A phenylalanine on one helix of the target, 6,7-dimethyl-8-ribityllumazine synthase from Pyrodictiaceae, offered a flat aromatic surface to an 86-residue helical minibinder. All structures and binding effects described here were predicted by computation, and none was measured.

Target sequence: MSQARLYCATTSSPHLASQVRLQKRRVFQWIGLKIVLQVWRCRGEKGLSCERVRLAIVVAEFNYDVTFLMLKRAVEYAKFLGAEVAYIVKSPGSYDMPVLVEELLKKEEVDAVVTLGAVIKGATKHDEVVAHQVARKLMDLATKYGKPVTLGISGPGMSRQQALERVDDYARRAVEAAVKLVRRLKQLRQAKYEGETIVVE

Starting binder sequence: SRLEEELKELSVEELKNVLAVLIKRYYALQEMHENNGIESKYTVDIEEFEEAVEDEDSTKEELIEKIMELVKTLKDGLSQYWREVR

Structure prediction before any mutation:
């Protein structure tokens, strides 16, 4: 019972601090600090178990000169955010990811999947349509399993140089979104409306 | 500030847990800078922060002050990292 509870979160066997109002903790207003401080809201036992965010990363081999840099940044930033990276899975291309992502989502120890890939300008219209279908499928998988799947995939229309210049942005945003969503989903699942607006952030 | 007000509601033990987490984040950030050849401009004497976690006589006021300082250091240092790692 870690708390595993926002607002709430603290402390206890099933009956303890899970009690009504004490379970509702205010969310900190500072964005960067919110990520770091959410650990204390899970107060069952002392320790940081409810902060656990365990990611899997699926990274495309296609355009690996770009995607390897994305991977390096993603791993570094995940560590800074207090997340673990349990799996790094190489996919031949971005279009091949859905089956790998689904297998990772089935694993109880995986809280979210981050996808990293590069689609470079010069792609045909067909390639653009396929890229949109892959993104849609990944979103369907996220809702099917109730776990975030985030996209750090450069879209069609970028040159190789533009993709290289944005490596850090794609990696940073995808990891950050994954960690935020895991923690916000934990908050949302624990929240109970009792007449006042609850802000999950 | 709102952060400071929220921290005041925490126990000494809870504040020490917050500070300990921030110290871990500080070390991770310094490693990120070092691995990428960045000279960190935003550092603290981290041993003072570690001592505050271990000292049974630390007050809430002291812990909150150190938390606020380390939060600012982390925010500024992370901004530096993303600006310079390119």
């Amino acid at each position: 019972m870690s708390q595993a509870r926002l607002y709430c979160a603290t402390t206890s066997s099933p009956h303890l601090a899970s009690q009504v109002r004490l379970q509702k903790r205010r969310v900190f207003q500072w964005i960067g600090l919110k990520i770091v401080l959410q650990v204390w809201r899970c107060r069952g036992e002392k320790g940081l178990s409810c902060e656990r965010v365990r990611l899997a990363i699926v990274v495309a081999e296609f355009n690996y000169d770009v995607t390897f840099l994305m991977l390096k940044r993603a791993v570094e930033y995940a560590k800074f955010l207090g997340a673990e990276v349990a799996y790094i899975v190489k996919s031949p291309g971005s279009y091949d990811m859905p089956v790998l992502v689904e297998e990772l989502l089935k694993k109880e120890e995986v809280d979210a999947v981050v996808t990293l890939g590069a689609v470079i300008k010069g792609a045909t219209k067909h390639d653009e349509v396929v890229a949109h279908q892959v993104a849609r499928k990944l979103m369907d998988l996220a809702t099917k399993y109730g776990k975030p799947v985030t996209l750090g995939i450069s879209g069609p229309g970028m040159s190789r140089q533009q993709a290289l210049e944005r490596v850090d942005d794609y990696a940073r945003r995808a990891v950050e979104a994954a960690v935020k969503l895991v923690r916000r989903l934990k908050q949302l699942r624990q929240a109970k409306y009792e007449g006042e607006t609850i802000v999950v952030e | 500030s709102r952060l400071e007000e929220e921290l005041k509601e925490l126990s000494v033990e809870e504040l020490k847990n917050v500070l300990a987490v921030l110290i871990k984040r500080y070390y991770a950030l310094q490693e990120m800078h070092e691995n990428n050849g960045i000279e960190s401009k935003y550092t603290v004497d981290i041993e003072e922060f570690e001592e505050a976690v271990e000292d049974e006589d630390s007050t809430k006021e002291e812990l909150i002050e150190k938390i606020m300082e380390l939060v600012k250091t982390l925010k500024d240092g992370l901004s530096q990292y993303w600006r310079e790692v390119r």

That phenylalanine, F80, met binder helices 2 and 4, with target Y77 and the charged R73, E76 and K79 nearby. A second stretch of the target, including L33, V36 and W40, faced binder helices 1, 2 and 4. Each design was made from and compared with the best one so far, called the parent.

## Design 1: R2K

R2, at the start of binder helix 1, had no persistent contact with the target. Swapping it for lysine left predicted affinity about the same. K2 kept the positive charge and likewise found no partner, although the binder settled differently and its V18 lost target W40. The starting design remained the parent.

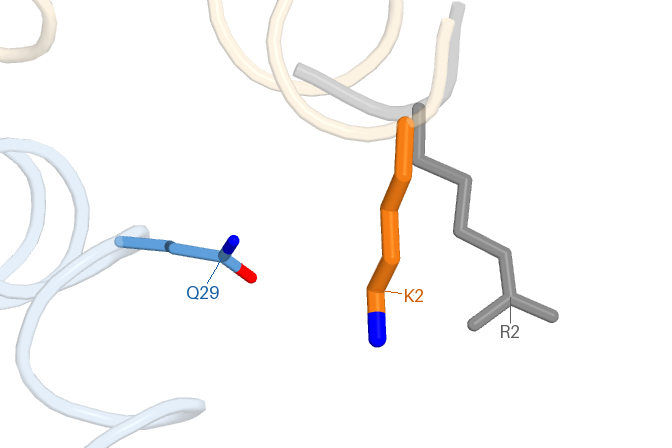
R2K near target Q29, with the old side chain in gray, the new one in orange and target residues in blue. These views use one predicted model apiece and draw its polar contacts as dashes; the text counts only contacts that most of the models share.

## Design 2: K75M

In binder helix 4, K75 only grazed target W30. The methionine design ranked level with the parent and was not kept. M75 lay against W30, a reasonable pairing of a flexible nonpolar chain with an aromatic ring, but the contact brought no evident benefit.

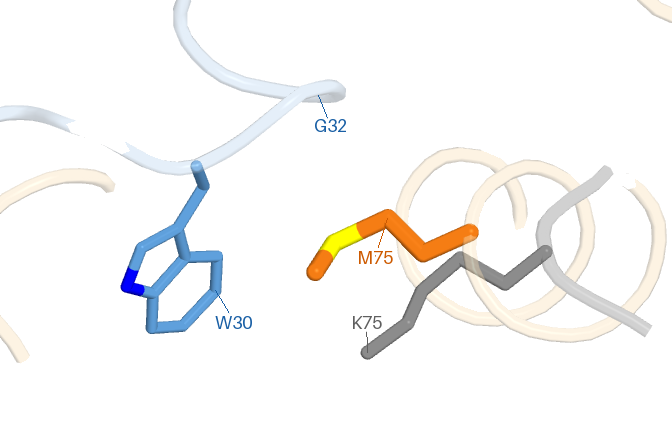
K75M with target W30 and G32.

## Design 3: V85A

V85, in the binder's C-terminal loop, rested against target R73. Alanine was expected neither to enhance nor to reduce affinity. The A85 backbone hydrogen-bonded to R73, and binder Y81 and W82 closed against that arginine, perhaps making up for the smaller side chain. The parent was unchanged.

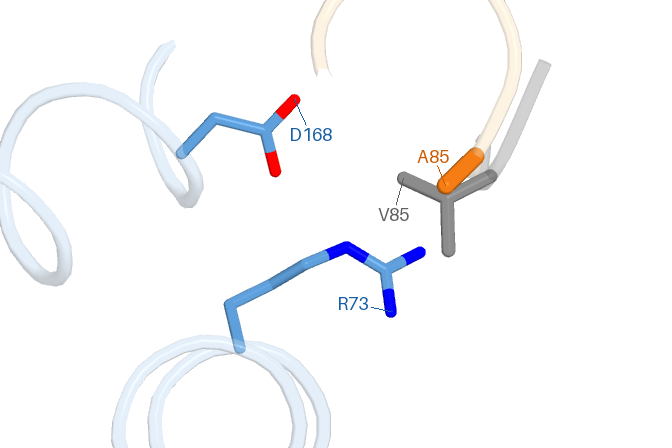
V85A with target R73 and D168.

## Design 4: E6V/E9D

Both swaps lay in binder helix 1, where E6 contacted target F28 and formed a salt bridge with target R41, while E9 had no regular partner. Predicted affinity hardly moved, and the pair was dropped. V6 only brushed target L33 and V36, and D9 brushed W40. As the binder repositioned, its L3, L22 and V71 gained contacts with target V36, I35 and G32, respectively, which may have offset the lost salt bridge.

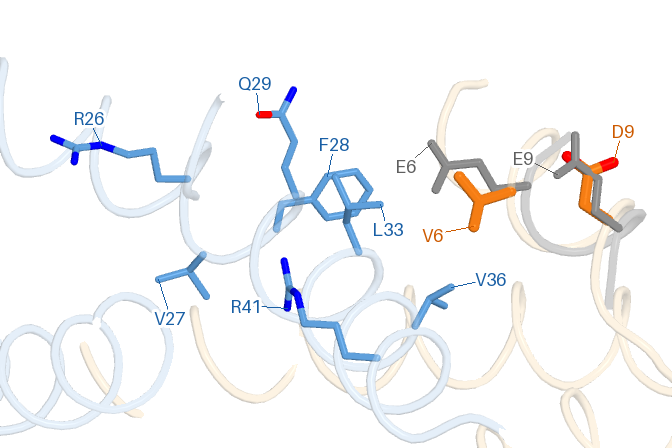
E6V/E9D with target residues including F28, L33, V36 and R41.

## Design 5: Y81D

Y81, in binder helix 4, formed a hydrogen bond with target E76. The aspartate design ranked far worse and was discarded. It could not be placed reliably on the target, so its contacts were unknown. A plausible cause was the replacement of a long hydrogen-bond donor with a short, negative side chain facing a negative glutamate.

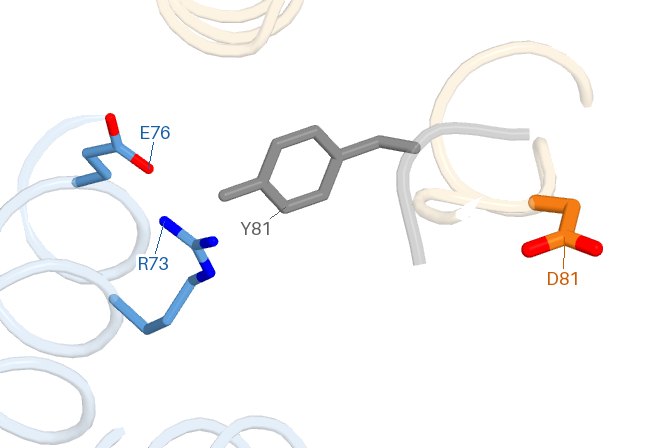
Y81D, laid onto the earlier design's pose, with target R73 and E76.

## Design 6: A28V/W82Q

A28 in binder helix 2 made slight contact with target F80, and W82 in helix 4 lay against target Y77, D168 and R172. Together the swaps were predicted to leave the complex about as stable as before. V28 reached target K79 and F80, whereas Q82 kept only R172. The binder also moved, gaining contacts with target I35, V36 and V39. Gains and losses may have cancelled, and neither swap was retained.

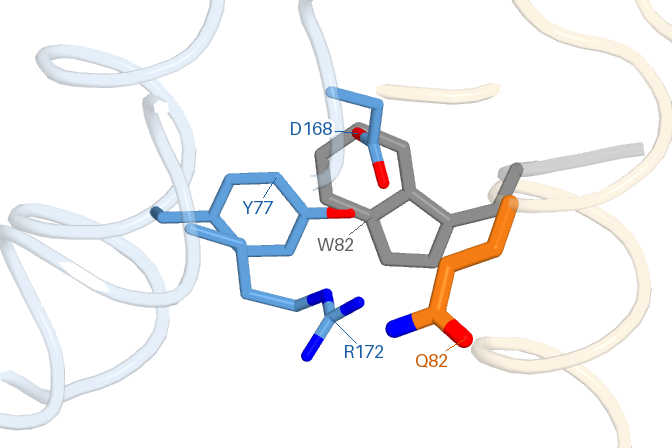
W82Q with target Y77, D168 and R172.

## Design 7: V21N

V21, in binder helix 2, sat against target V39 and L48. With asparagine there, the design was expected to be a stronger binder, and it became the parent. N21 stayed against V39 but gave up L48, and binder E14 gained a contact with target R43. These contacts did not clearly explain the gain, though a small polar side chain may have suited a partly exposed position.

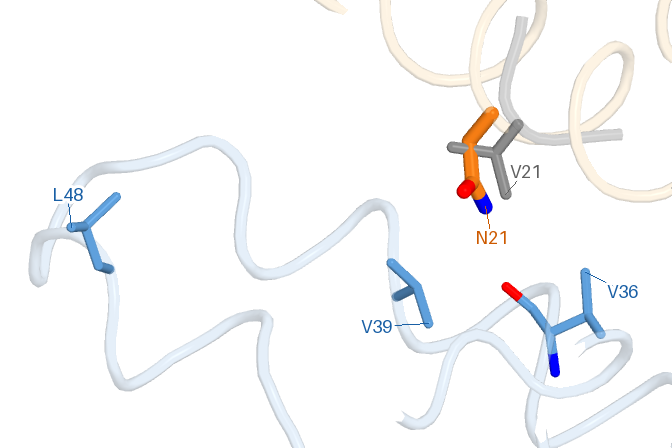
V21N with target V36, V39 and L48.

## Design 8: R2L/V18W

Binder R2 had no lasting partner, while V18 in helix 2 leaned on target W40. Predicted affinity was lower for this pair, which was set aside. Neither L2 nor W18 held a contact with the target. In the altered pose, binder L10 lost W40, E14 lost its salt bridge to target R43, and R25 left target V36. The tryptophan may have been too bulky, but its effect was not separated from that of R2L.

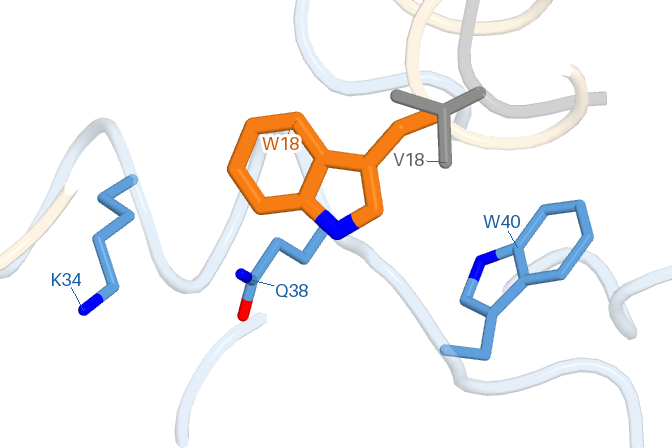
V18W with target K34, Q38 and W40.

## Design 9: L22A/L78M

L22 in binder helix 2 lightly touched target V36 and L37, and L78 in helix 4 nestled against target Y77 and F80. The design ranked worse than the parent and was not kept. M78 preserved both aromatic contacts, but A22 no longer reached the target. The binder moved, breaking the salt bridge from its E6 to target R41 and the contact of its K75 with target L33. Lost nonpolar bulk at position 22 was one possible cause, though methionine could also have fitted less well.

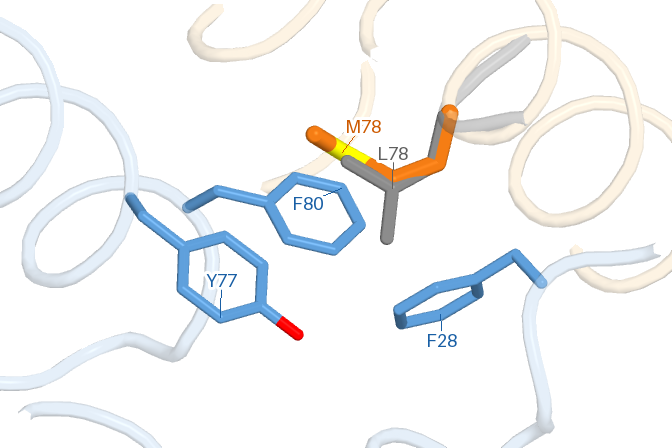
L78M with target F28, Y77 and F80, the old binder laid onto the new pose.

## Design 10: S79D

S79, in binder helix 4, made no sustained contact with the target. Aspartate produced no appreciable change in predicted affinity. D79 lay against target Q29 and hydrogen-bonded to it, but an exposed bond of this kind may gain little over bonding to water. The parent stood.

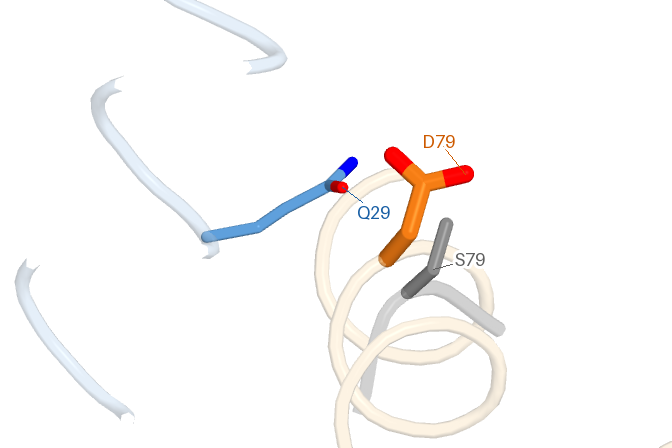
S79D with target Q29.

## Design 11: L10E/V71D

Binder L10, in the loop after helix 1, contacted target W40, and V71 in helix 4 contacted target L37. The doubly acidic design was expected to be a much weaker binder and was rejected. E10 formed a salt bridge with target R41, while D71 had no stable partner. The binder changed position, and its E6 and E14 lost their salt bridges to target R41 and R43. New hydrogen bonds to target K72 and R73 evidently did not compensate. Putting charges in place of both nonpolar contacts was the likely problem, though the share of each was unknown.

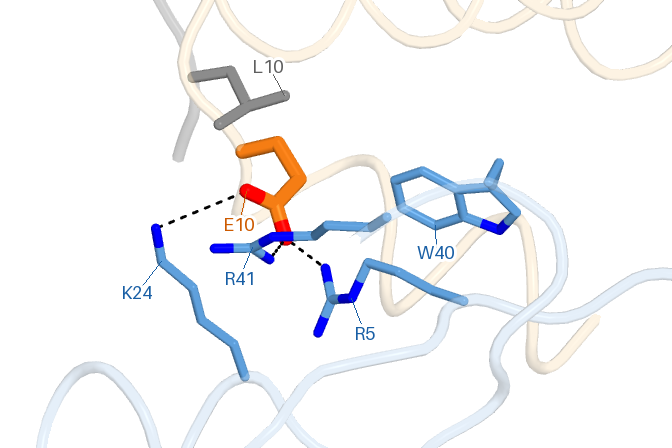
L10E with target R5, K24, W40 and R41.

## Design 12: W82Q

This swap, now made alone, removed the binder tryptophan that spanned target Y77, D168 and R172. It was predicted to destabilize the complex greatly, and W82 was kept. Q82 again reached only R172, suggesting that glutamine could not replace the broad indole surface. The same swap had been tolerated in design 6, perhaps because V28 or the different pose compensated, although that design also had a different parent.

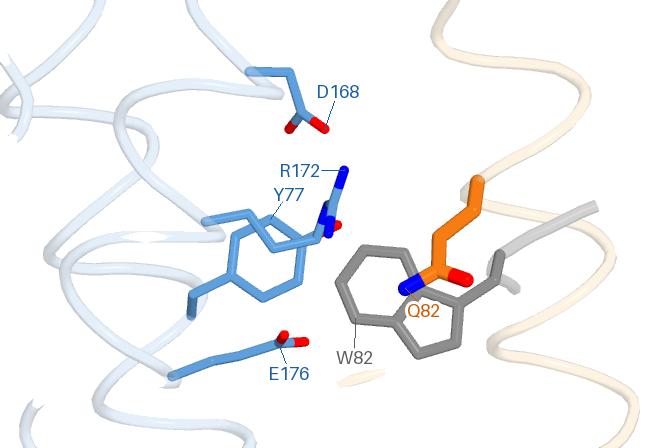
W82Q with target Y77, D168, R172 and E176.

## Design 13: N17Q

N17, in binder helix 2, did not consistently engage the target. The glutamine design ranked alongside the parent without replacing it. Q17 found no partner either. Binder E14 lost its contact and salt bridge with target R43 at no apparent cost, which argued against that pairing as the source of the gain in design 7.

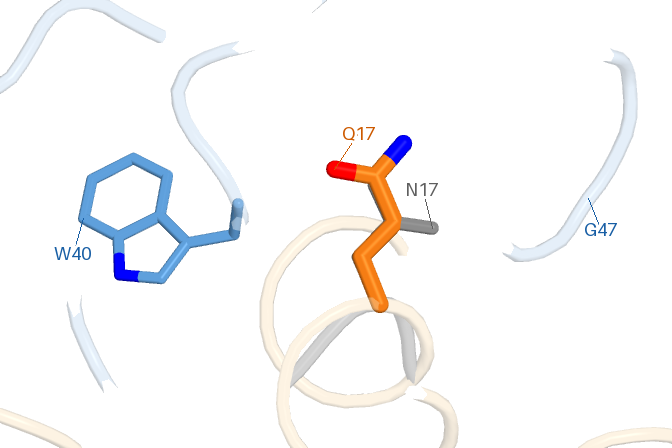
N17Q with target W40 and G47, the old binder laid onto the new pose.

## Design 14: M32N/L78Q

M32 in binder helix 2 lay against target E76 and F80, and L78 in helix 4 against target Y77 and F80. Predicted affinity was far lower with the two amides, and they were dropped. N32 hydrogen-bonded to the E76 backbone but left F80, while Q78 kept F80 but left Y77. Binder E31 also lost its salt bridge to target K79, and binder K75 lost target W30. Together, the polar side chains probably covered the aromatic patch poorly.

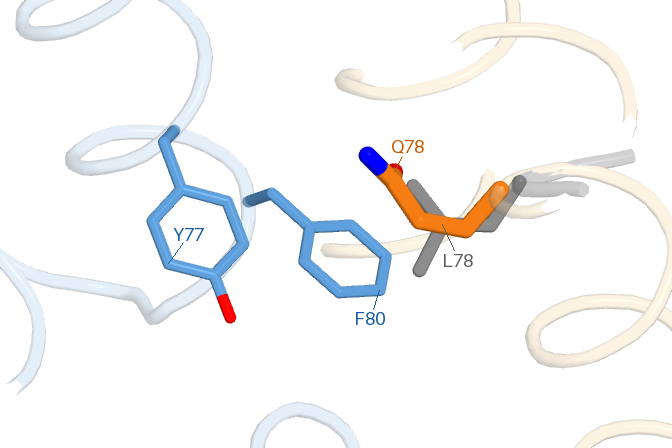
L78Q with target Y77 and F80.

## Design 15: A28G/L78V

In the parent, binder A28 touched target K79, and L78 touched target Y77 and F80. Shortening both side chains gave a design that ranked far worse and was not pursued. No dependable binding geometry emerged. The swaps may have left a gap over the aromatic patch, and both glycine and valine favor helices less than the residues they replaced.

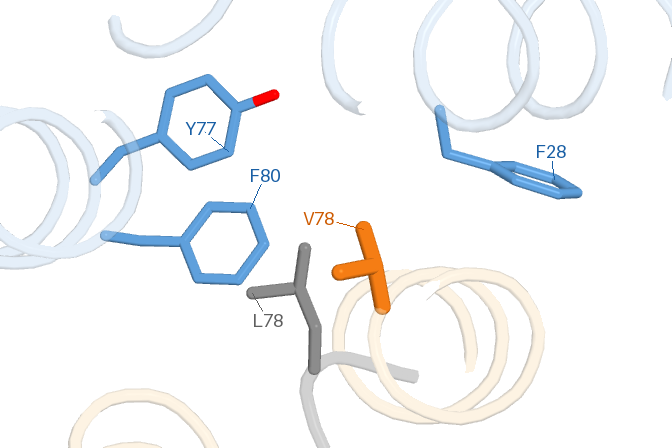
L78V with target F28, Y77 and F80.

## Design 16: V18I/K75Y

Binder V18 met target W40, and K75 lay along target W30 and L33. These swaps were expected to reduce affinity sharply, so the parent was retained. I18 still contacted W40, but Y75 turned to target F28 and I31, and the displaced binder lost the contact between its R25 and target V36. The rigid ring may have fitted poorly where lysine and, in design 2, methionine were accommodated, although V18I could have contributed.

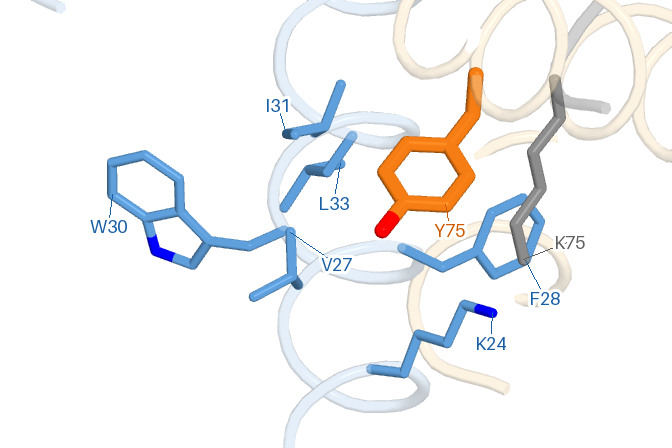
K75Y with target residues including F28, W30, I31 and L33.

## Design 17: A28V/V85A

Binder A28 rested on target K79, and V85 on target R73. Predicted affinity was higher, and this design became the parent. V28 contacted both K79 and target F80, while A85 only skimmed R73. Binder W82 gained R73 and L22 gained target L37, though K75 lost target W30. Fuller coverage of F80 was an attractive explanation, since V85A alone had been neutral in design 3. That comparison used an earlier parent, however, and A28V was never tested alone.

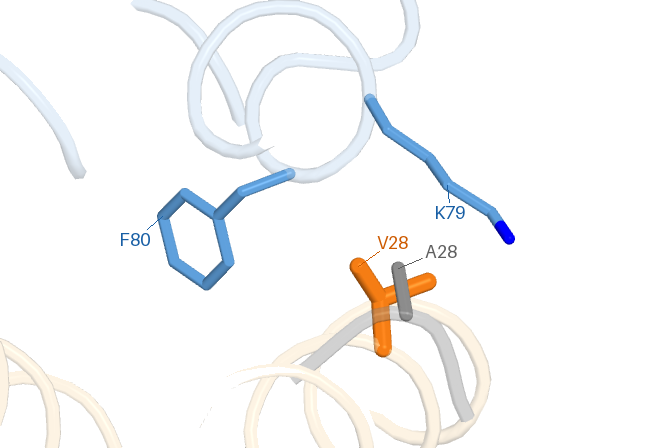
A28V with target K79 and F80.

## Design 18: V71E

V71, in binder helix 4, sat against target L37. Glutamate was predicted to destabilize the complex and was not adopted. E71 made only glancing contact with target G32, L33 and V36. As the binder reoriented, its L22 traded target L37 for V36, V18 lost target W40, and N21 lost a hydrogen bond to the V36 backbone. A negative charge probably suited this nonpolar surface poorly, consistent with the aspartate in design 11.

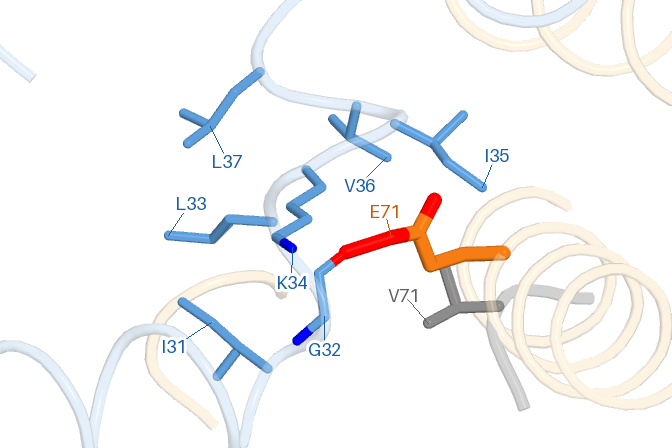
V71E with target residues including G32, L33, V36 and L37.

## What the predictions favored

The best design overall was design 17, which carried V21N/A28V/V85A. It ranked far better than the start, and its interface was predicted with confidence.

Final binder sequence: SRLEEELKELSVEELKNVLANLIKRYYVLQEMHENNGIESKYTVDIEEFEEAVEDEDSTKEELIEKIMELVKTLKDGLSQYWREAR

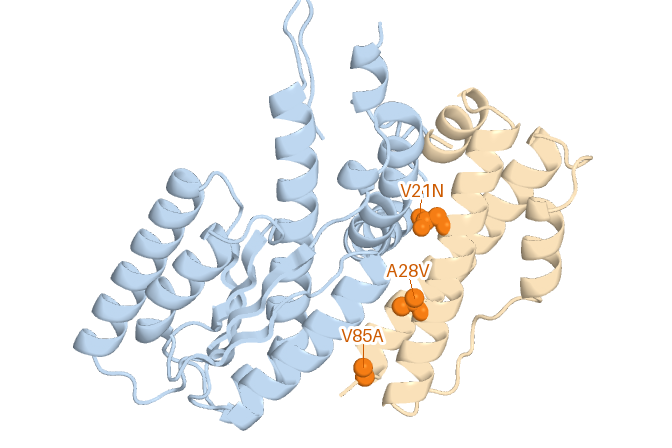
The final complex, with the target in pale blue, the binder in pale orange and side chains that differ from the start as orange spheres.

The predictions favored nonpolar coverage of target Y77 and F80. Binder V28, L29, M32 and L78 surrounded F80, while R25 lay against it and hydrogen-bonded to the target backbone. W82 supplied a large aromatic surface across target R73, Y77, D168 and R172. At the polar rim, binder Y81 hydrogen-bonded to target E76, N36 bonded to target K72, R73 and E76, and E31 paired with target K79.

On the second patch, the preferred arrangement placed moderately sized nonpolar side chains, binder L3, L22 and V71, against target L37, with L10 and V18 against target W40. Position 21 did better with asparagine, which in the final model hydrogen-bonded to the backbone of target V36.

The clearest changes to avoid were an acidic residue at binder position 71 or 81 and the loss of the tryptophan at 82. Paired swaps also cautioned, less directly, against smaller or polar side chains around target F80 and bulky rings at binder positions 18 and 75. Peripheral swaps at binder positions 2, 17 and 79 offered little, and an added hydrogen bond or salt bridge did not by itself signal higher predicted affinity.